The target is ferritin from unclassified Elusimicrobiota.

Target sequence: MVPNKKMEALLNKQMNAEFYNSHLYQAMAGWFEGQNLPGFASWMEIQAGEERGHAMKFYNHLKERRGAILVGAVPAAPVKYKGALDAIQAAFDHEVHVSQEINKMMETALAEKDFAAVEMLRWFVTEQVEEEANVDAILQQLKMVGESKGSLMYIDRHVGKRKAA

Starting minibinder sequence: GSGDLAEAFDEFFPEMPVFENARRFLRENVDRIDLDRLLRFFIDMLRFLFEEYIRENPEEYEEQERRYRRAVRAARELFEEARRELRRRRR

Predicted starting complex, target first:
């Protein structure tokens, strides 16, 4: 069943928001490279790739249902941070915002009785629990030990062990 | 380099600001954090810095191992203080 106009608009909005999420993490990766924190940069690069995959889930859902696909402009990502803690705090706050938007989408999908969208969004509801938790773990580490050279050296090596899925 | 690593390692002794920062963080957040996970992180960080330092300075092993062991004990005491605070708040 083709999505109704409300759901089609919402699916396109979230698709473009996920492209922005990829853009945001790619910009953070570049910023960490400039700080000589290649482990953080690699972590952010992998995350940027995963966010593109999230956008493609919405893209493919619209395609399979013969909904309109409207790839739009994305905003500029921030280009400066005060330090690694500031960047990771920004990433965490962003993931909380994404979780709130996914929850709003789920409410709308249920109200519109768009059960195909409800089923697809269940994946995102679970995914956001992990997304928040993964960033929060890094944030807690940085908050606990600070941004001293030794702290950053260890955390950078530790997060740099992340592998692409 | 070796000078950067020496500086990094010296930051993690009980007399240094990093322990004071960790104490403050734990006190402020004890009711919403995983103390066991964060202790393992802290211990693993101390071990990593000690091992990297000794790889470059093997002749200092006995002296720096004593400092390392003192730091590990101080870290465990710090987290026990946080566990006692958590128990007090939940009573």
């Amino acid at each position: 069943m083709v999505p109704n106009k409300k759901m089609e608009a919402l699916l396109n909005k979230q698709m473009n928001a996920e492209f922005y999420n990829s853009h945001l993490y790619q910009a953070m990766a570049g910023w960490f490279e400039g700080q000589n924190l290649p482990g953080f940069a690699s972590w952010m690069e992998i995350q940027a790739g995963e966010e593109r995959g999230h956008a493609m889930k919405f893209y493919n859902h619209l395609k399979e249902r013969r909904g309109a696909i409207l790839v739009g402009a994305v905003p500029a990502a921030p280009v400066k941070y005060k330090g690694a803690l500031d960047a990771i705090q920004a990433a965490f706050d962003h993931e909380v915002h994404v979780s709130q938007e996914i929850n709003k989408m789920m409410e709308t999908a249920l109200a519109e009785k768009d059960f195909a969208a409800v089923e697809m969004l269940r994946w995102f509801v679970t995914e956001q629990v992990e997304e928040e938790a993964n960033v929060d773990a890094i944030l807690q580490q940085l908050k606990m030990v600070g941004e001293s050279k030794g702290s950053l050296m260890y955390i950078d090596r530790h997060v740099g062990k992340r592998k692409a899925a | 380099g070796s000078g950067d690593l020496a500086e990094a390692f010296d930051e993690f002794f009980p007399e240094m600001p990093v322990f004071e920062n960790a104490r403050r963080f734990l006190r402020e957040n004890v009711d919403r954090i995983d103390l066991d996970r964060l202790l393992r992180f802290f211990i693993d960080m101390l071990r990593f810095l000690f091992e990297e330092y000794i790889r470059e300075n093997p002749e200092e092993y006995e002296e720096q191992e004593r400092r390392y062991r003192r730091a590990v004990r101080a870290a465990r005491e710090l987290f026990e203080e946080a566990r006692r605070e958590l128990r007090r708040r939940r009573r």

Every structure and binding outcome described here is computed rather than measured.

## Design 1

What happens with binder substitutions N21R and F41L? N21, in helix 2, hydrogen-bonds to the backbone of target K143 and M144. F41, in helix 3, lies against target Q141, M144, V145, Y154 and I155.

Result: The prediction is about level, so the starting design remains the baseline. R21 keeps the bond to target K143 and rests along M144, V145 and G146, while L41 reaches only target Q141. The two changes may offset each other.

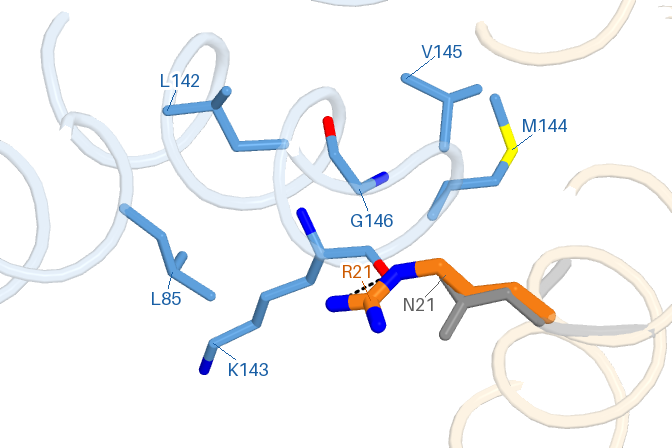
N21R near target K143 to G146, with the old side chain gray, the new one orange and target residues blue. Only one of the repeated predictions is pictured each time, with dashes for its possible hydrogen bonds; the discussion ignores those that don't recur across predictions.

## Design 2

What if N21R is paired with E11D instead? E11, in helix 1, hydrogen-bonds to target S148 and the G150 backbone.

Result: This design comes out ahead in the prediction and becomes the baseline. The shorter D11 keeps only the bond to target S148, and R21 repeats its Design 1 contacts. Arginine's long side chain may add useful packing, though neither substitution is tested alone.

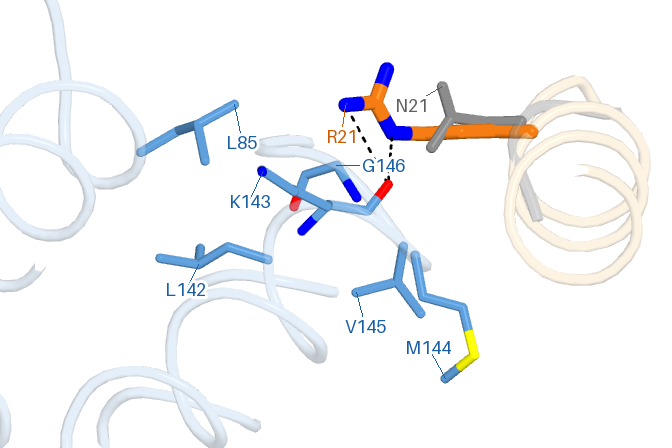
N21R beside target K143, M144, V145 and G146.

## Design 3

How do R32A and F48L fare? The binder's loop residue R32 grazes target Q140, while F48, in helix 3, covers target M153, Y154 and R157.

Result: A predicted loss, and the baseline stays. Neither new residue holds a steady contact, and binder D11 loses its bond to target S148. Leucine probably cannot span the surface that the ring covers, although R32A may contribute.

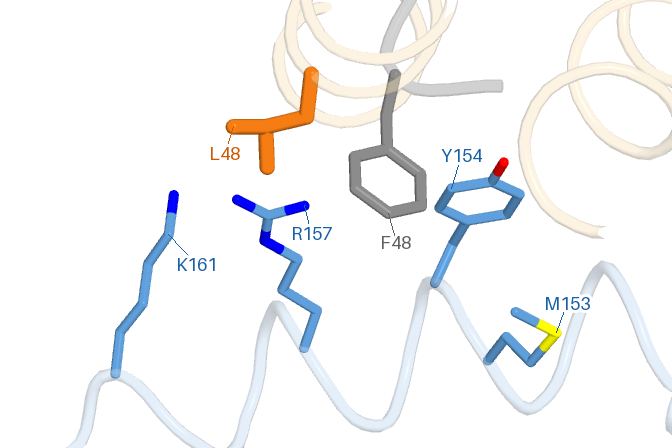
F48L with target M153, Y154 and R157.

## Design 4

What comes of F12V and P14G? F12, in helix 1, rests on target G150 and S151. P14, in the following loop, has no lasting target contact.

Result: The pair is predicted to strengthen binding and joins the baseline. Neither V12 nor G14 steadily touches the target, but binder A8 now meets target K149 and M153, and binder D11 trades its hydrogen bond with target S148 for packing. A smaller side chain and a more flexible loop may let helix 1 settle differently.

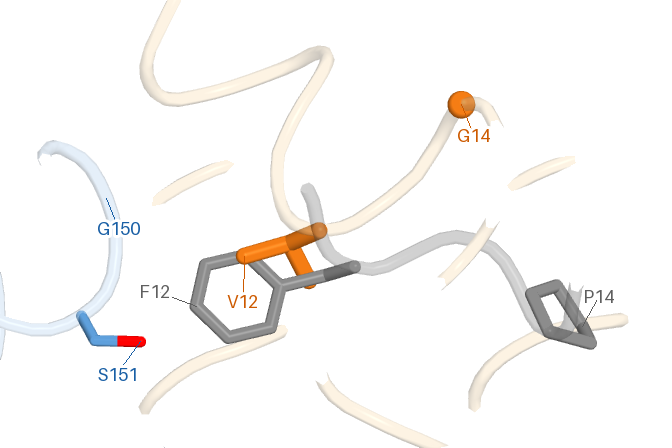
F12V and P14G with target G150 and S151.

## Design 5

What do A8L and M45F do? A8, in helix 1, sits against target K149 and M153, and M45, in helix 3, against target V145 and Y154.

Result: The design falls far behind the baseline in the prediction. It cannot be placed on the target with confidence, so its contacts are unknown. Added bulk at either position might crowd the interface.

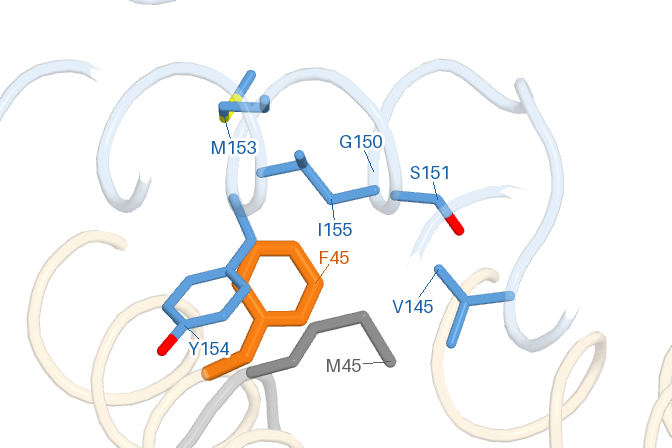
M45F laid onto the earlier design's pose, near target V145, M153 and Y154.

## Design 6

How does helix 3 respond to L38Q and L49F? L38 contacts target M144, and L49 contacts target G150.

Result: The predicted loss is large, and both are dropped. Q38 adds hydrogen bonds to target Q140 and Q141, and F49 extends to target M153 and Y154, but binder A8 and D11 lose contacts with target K149. The new bonds may not repay the cost of burying a polar group, or the ring may displace helix 1.

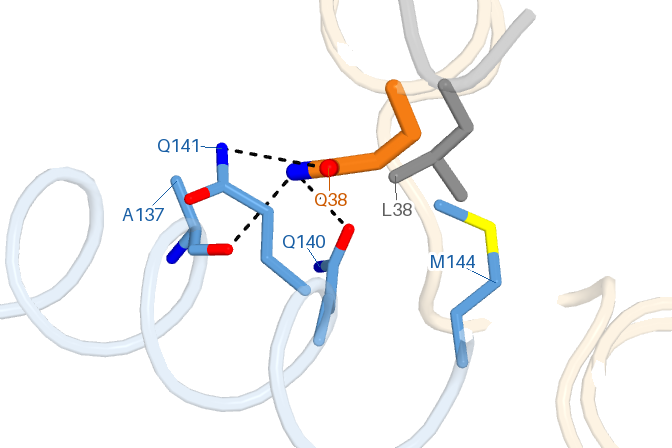
L38Q among target Q140, Q141 and M144.

## Design 7

What about A8D with L38V? In the baseline, A8 offers a methyl group to target K149 and M153, and L38 leans on target M144.

Result: Binding is predicted to weaken sharply, so the baseline holds. V38 still meets target M144, and D8 bonds to the backbone of target K149 and G150, but binder D11 and R21 lose their bonds to the target backbone. A charge at this close contact may shift the binder, or valine may fill its space less well.

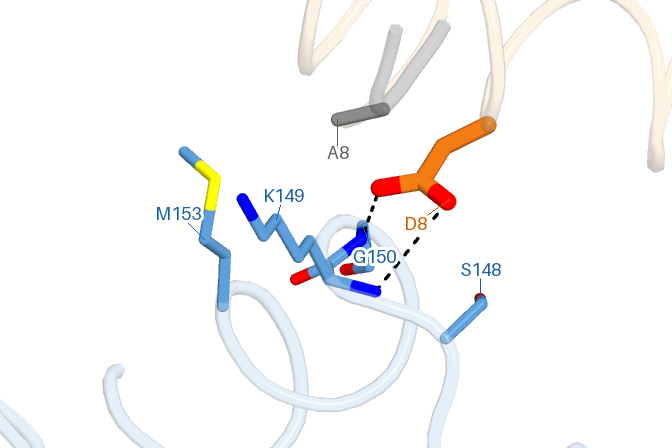
A8D beside target S148, K149, G150 and M153.

## Design 8

And if L38V comes with R21G? L38 touches target M144, while R21 bonds to the target K143 backbone and lies along M144 to G146.

Result: This design comes out far behind in the prediction and is set aside. G21 only brushes target K143 and M144, and binder F41 loses target V145, I155 and H158, though binder E52 gains a salt bridge to target R157. Glycine removes side-chain packing and may loosen helix 2, but L38V could share the blame.

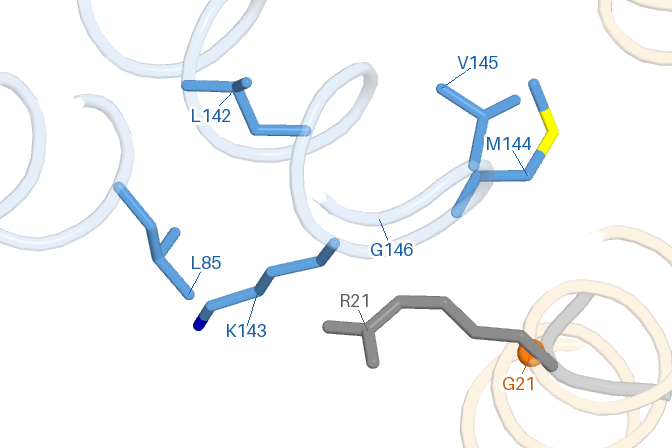
R21G near target K143 to G146.

## Design 9

What follows from F25I and F79Y? F25, in helix 2, spreads over target Q140, K143 and M144. F79, in helix 4, scarcely reaches target M144.

Result: A large predicted loss leaves the baseline in place. No reliable binding arrangement emerges. Isoleucine may be a poor replacement for the flat ring, or tyrosine's hydroxyl may disturb the binder's own packing.

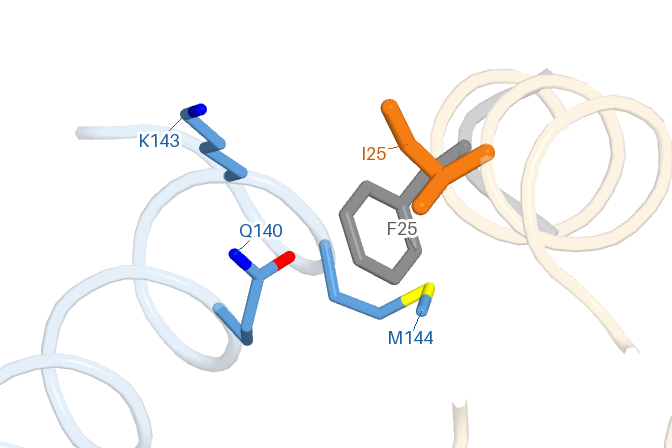
F25I with target Q140, K143 and M144.

## Design 10

Where do F41V and M45I lead? Both lie in helix 3, where F41 touches target Q141, M144, V145, Y154, I155 and H158, and M45 touches target V145 and Y154.

Result: The pair comes out behind the baseline in the prediction. I45 keeps methionine's partners, but V41 retains only target Q141. Lost hydrophobic coverage is a plausible cause, though F41L sheds similar contacts in Design 1 without a net loss.

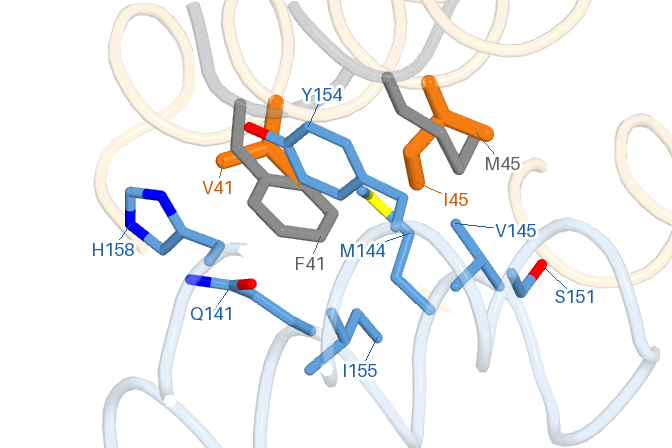
F41V and M45I facing target Q141, M144, V145 and Y154.

## Design 11

What is the effect of D4E and F42W? D4, in helix 1, forms a salt bridge with target K149. F42, in helix 3, presses against target M144 and V145.

Result: Together they are predicted to weaken binding greatly, and neither is kept. E4 hardly touches target K149, while W42 keeps the same partners. Either the missing salt bridge or tryptophan's bulk could be responsible.

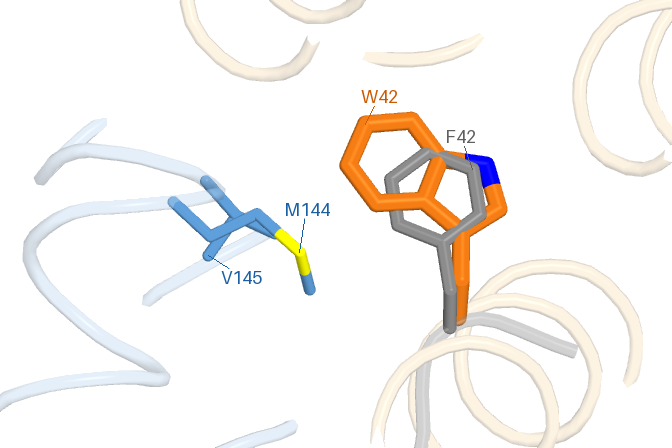
F42W next to target M144 and V145.

## Design 12

How do M45R and F79D compare with the baseline? M45 rests against target V145 and Y154, and F79 skims target M144.

Result: They fall far behind in the prediction, with no trustworthy placement on the target, and are discarded. Both put charges where nonpolar side chains stood, which is likely costly if those sites are shielded from water.

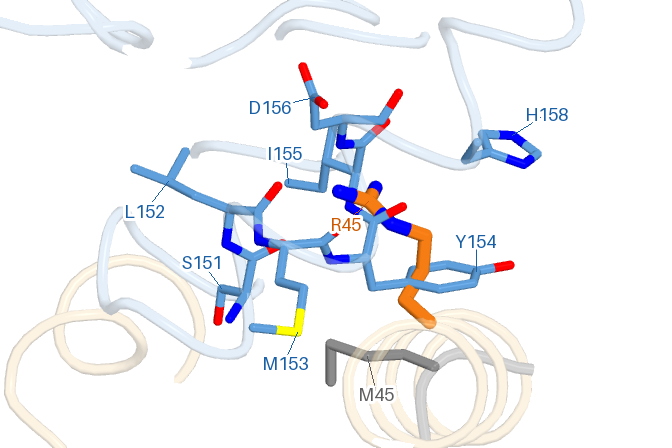
M45R laid onto the earlier design's pose, near target S151, Y154 and I155.

## Design 13

What changes with R21F and D44N? R21 both hydrogen-bonds and packs along target K143 to G146. D44, in helix 3, lightly touches target Y154.

Result: The baseline stands, as the predicted loss is large. F21 keeps only target G146, and N44 remains marginal. Phenylalanine's side chain cannot donate a hydrogen bond and is less flexible than arginine's, so it may suit this stretch poorly, though D44N is not ruled out.

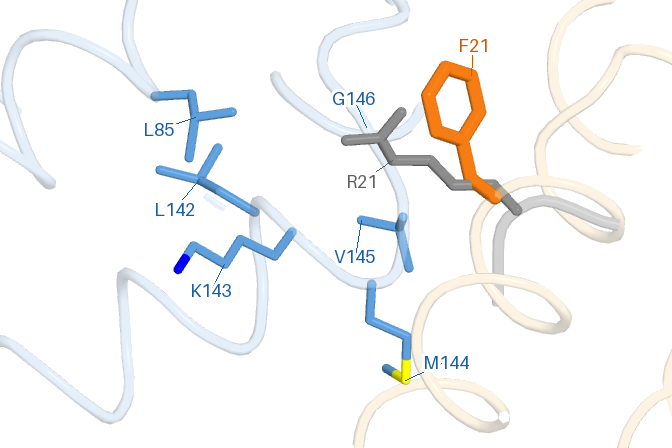
R21F beside target K143 to G146.

## Design 14

What do E7D and A22V bring? E7, in helix 1, lies against target K149. A22, in helix 2, shares a backbone-to-backbone hydrogen bond with target M144.

Result: Predicted binding is essentially unchanged, and the baseline is retained. D7 forms a salt bridge with target K149, V22 nestles against target M144, and binder M45 reaches target S151. The contacts do not explain why no gain follows.

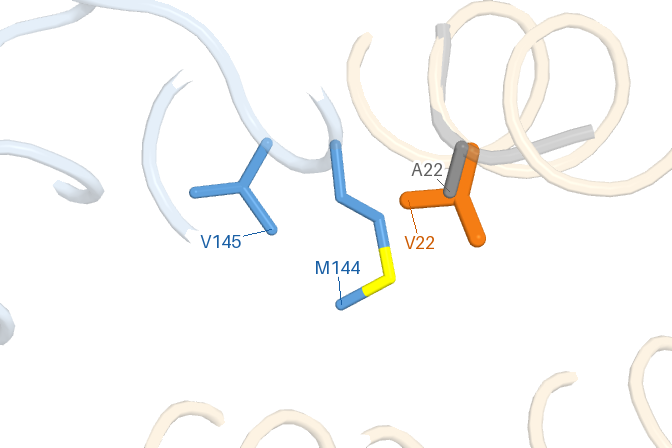
A22V with target M144 and V145.

## Design 15

How do F25Q and D44A turn out? The F25 ring covers target Q140, K143 and M144, while D44 just reaches target Y154.

Result: A large predicted loss rules the pair out. Q25 hydrogen-bonds to target Q140 and still touches K143 and M144, and A44 stays peripheral. However, binder A22 loses its backbone bond to target M144, and binder F41 its packing there. The ring may help seat the binder around that methionine, though D44A could also matter.

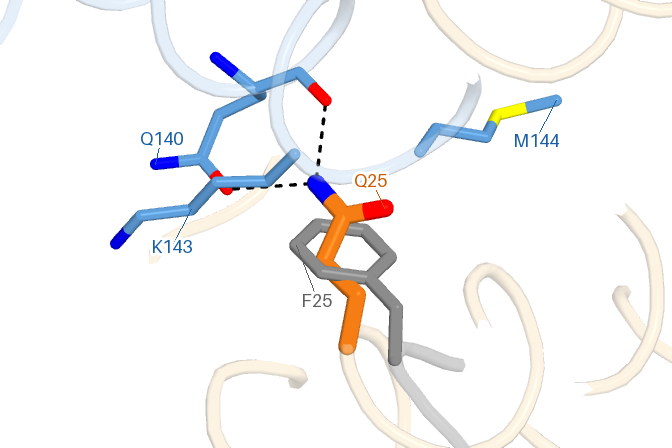
F25Q against target Q140, K143 and M144.

## What does this target want from a binder?

Design 4 is the best overall, carrying E11D, F12V, P14G and N21R. It comes out ahead of the start in the prediction, with a confidently modelled interface.

Final sequence: GSGDLAEAFDDVFGEMPVFERARRFLRENVDRIDLDRLLRFFIDMLRFLFEEYIRENPEEYEEQERRYRRAVRAARELFEEARRELRRRRR

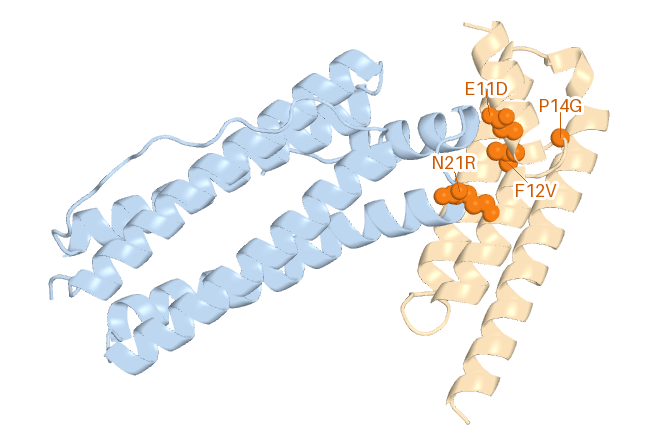
The final complex, with the target pale blue, the binder pale orange and side chains that differ from the start as orange spheres.

The predictions favor a nonpolar face over target M144, V145, M153 and Y154, formed by binder phenylalanines at 25, 41, 42 and 48, leucines at 38 and 49, and methionine at 45. Beside it, they favor arginine at 21, which both packs and bonds to the target backbone. In helix 1 they favor aspartates at 4 and 11 and a small alanine at 8, near target S148 and K149, along with valine at 12 and glycine at loop position 14.

Designs that shrink those rings, enlarge their neighbours or put polar groups into the nonpolar face generally fall behind in the prediction, even when they gain hydrogen bonds. Because the substitutions come in pairs, each preference at a single position remains an inference.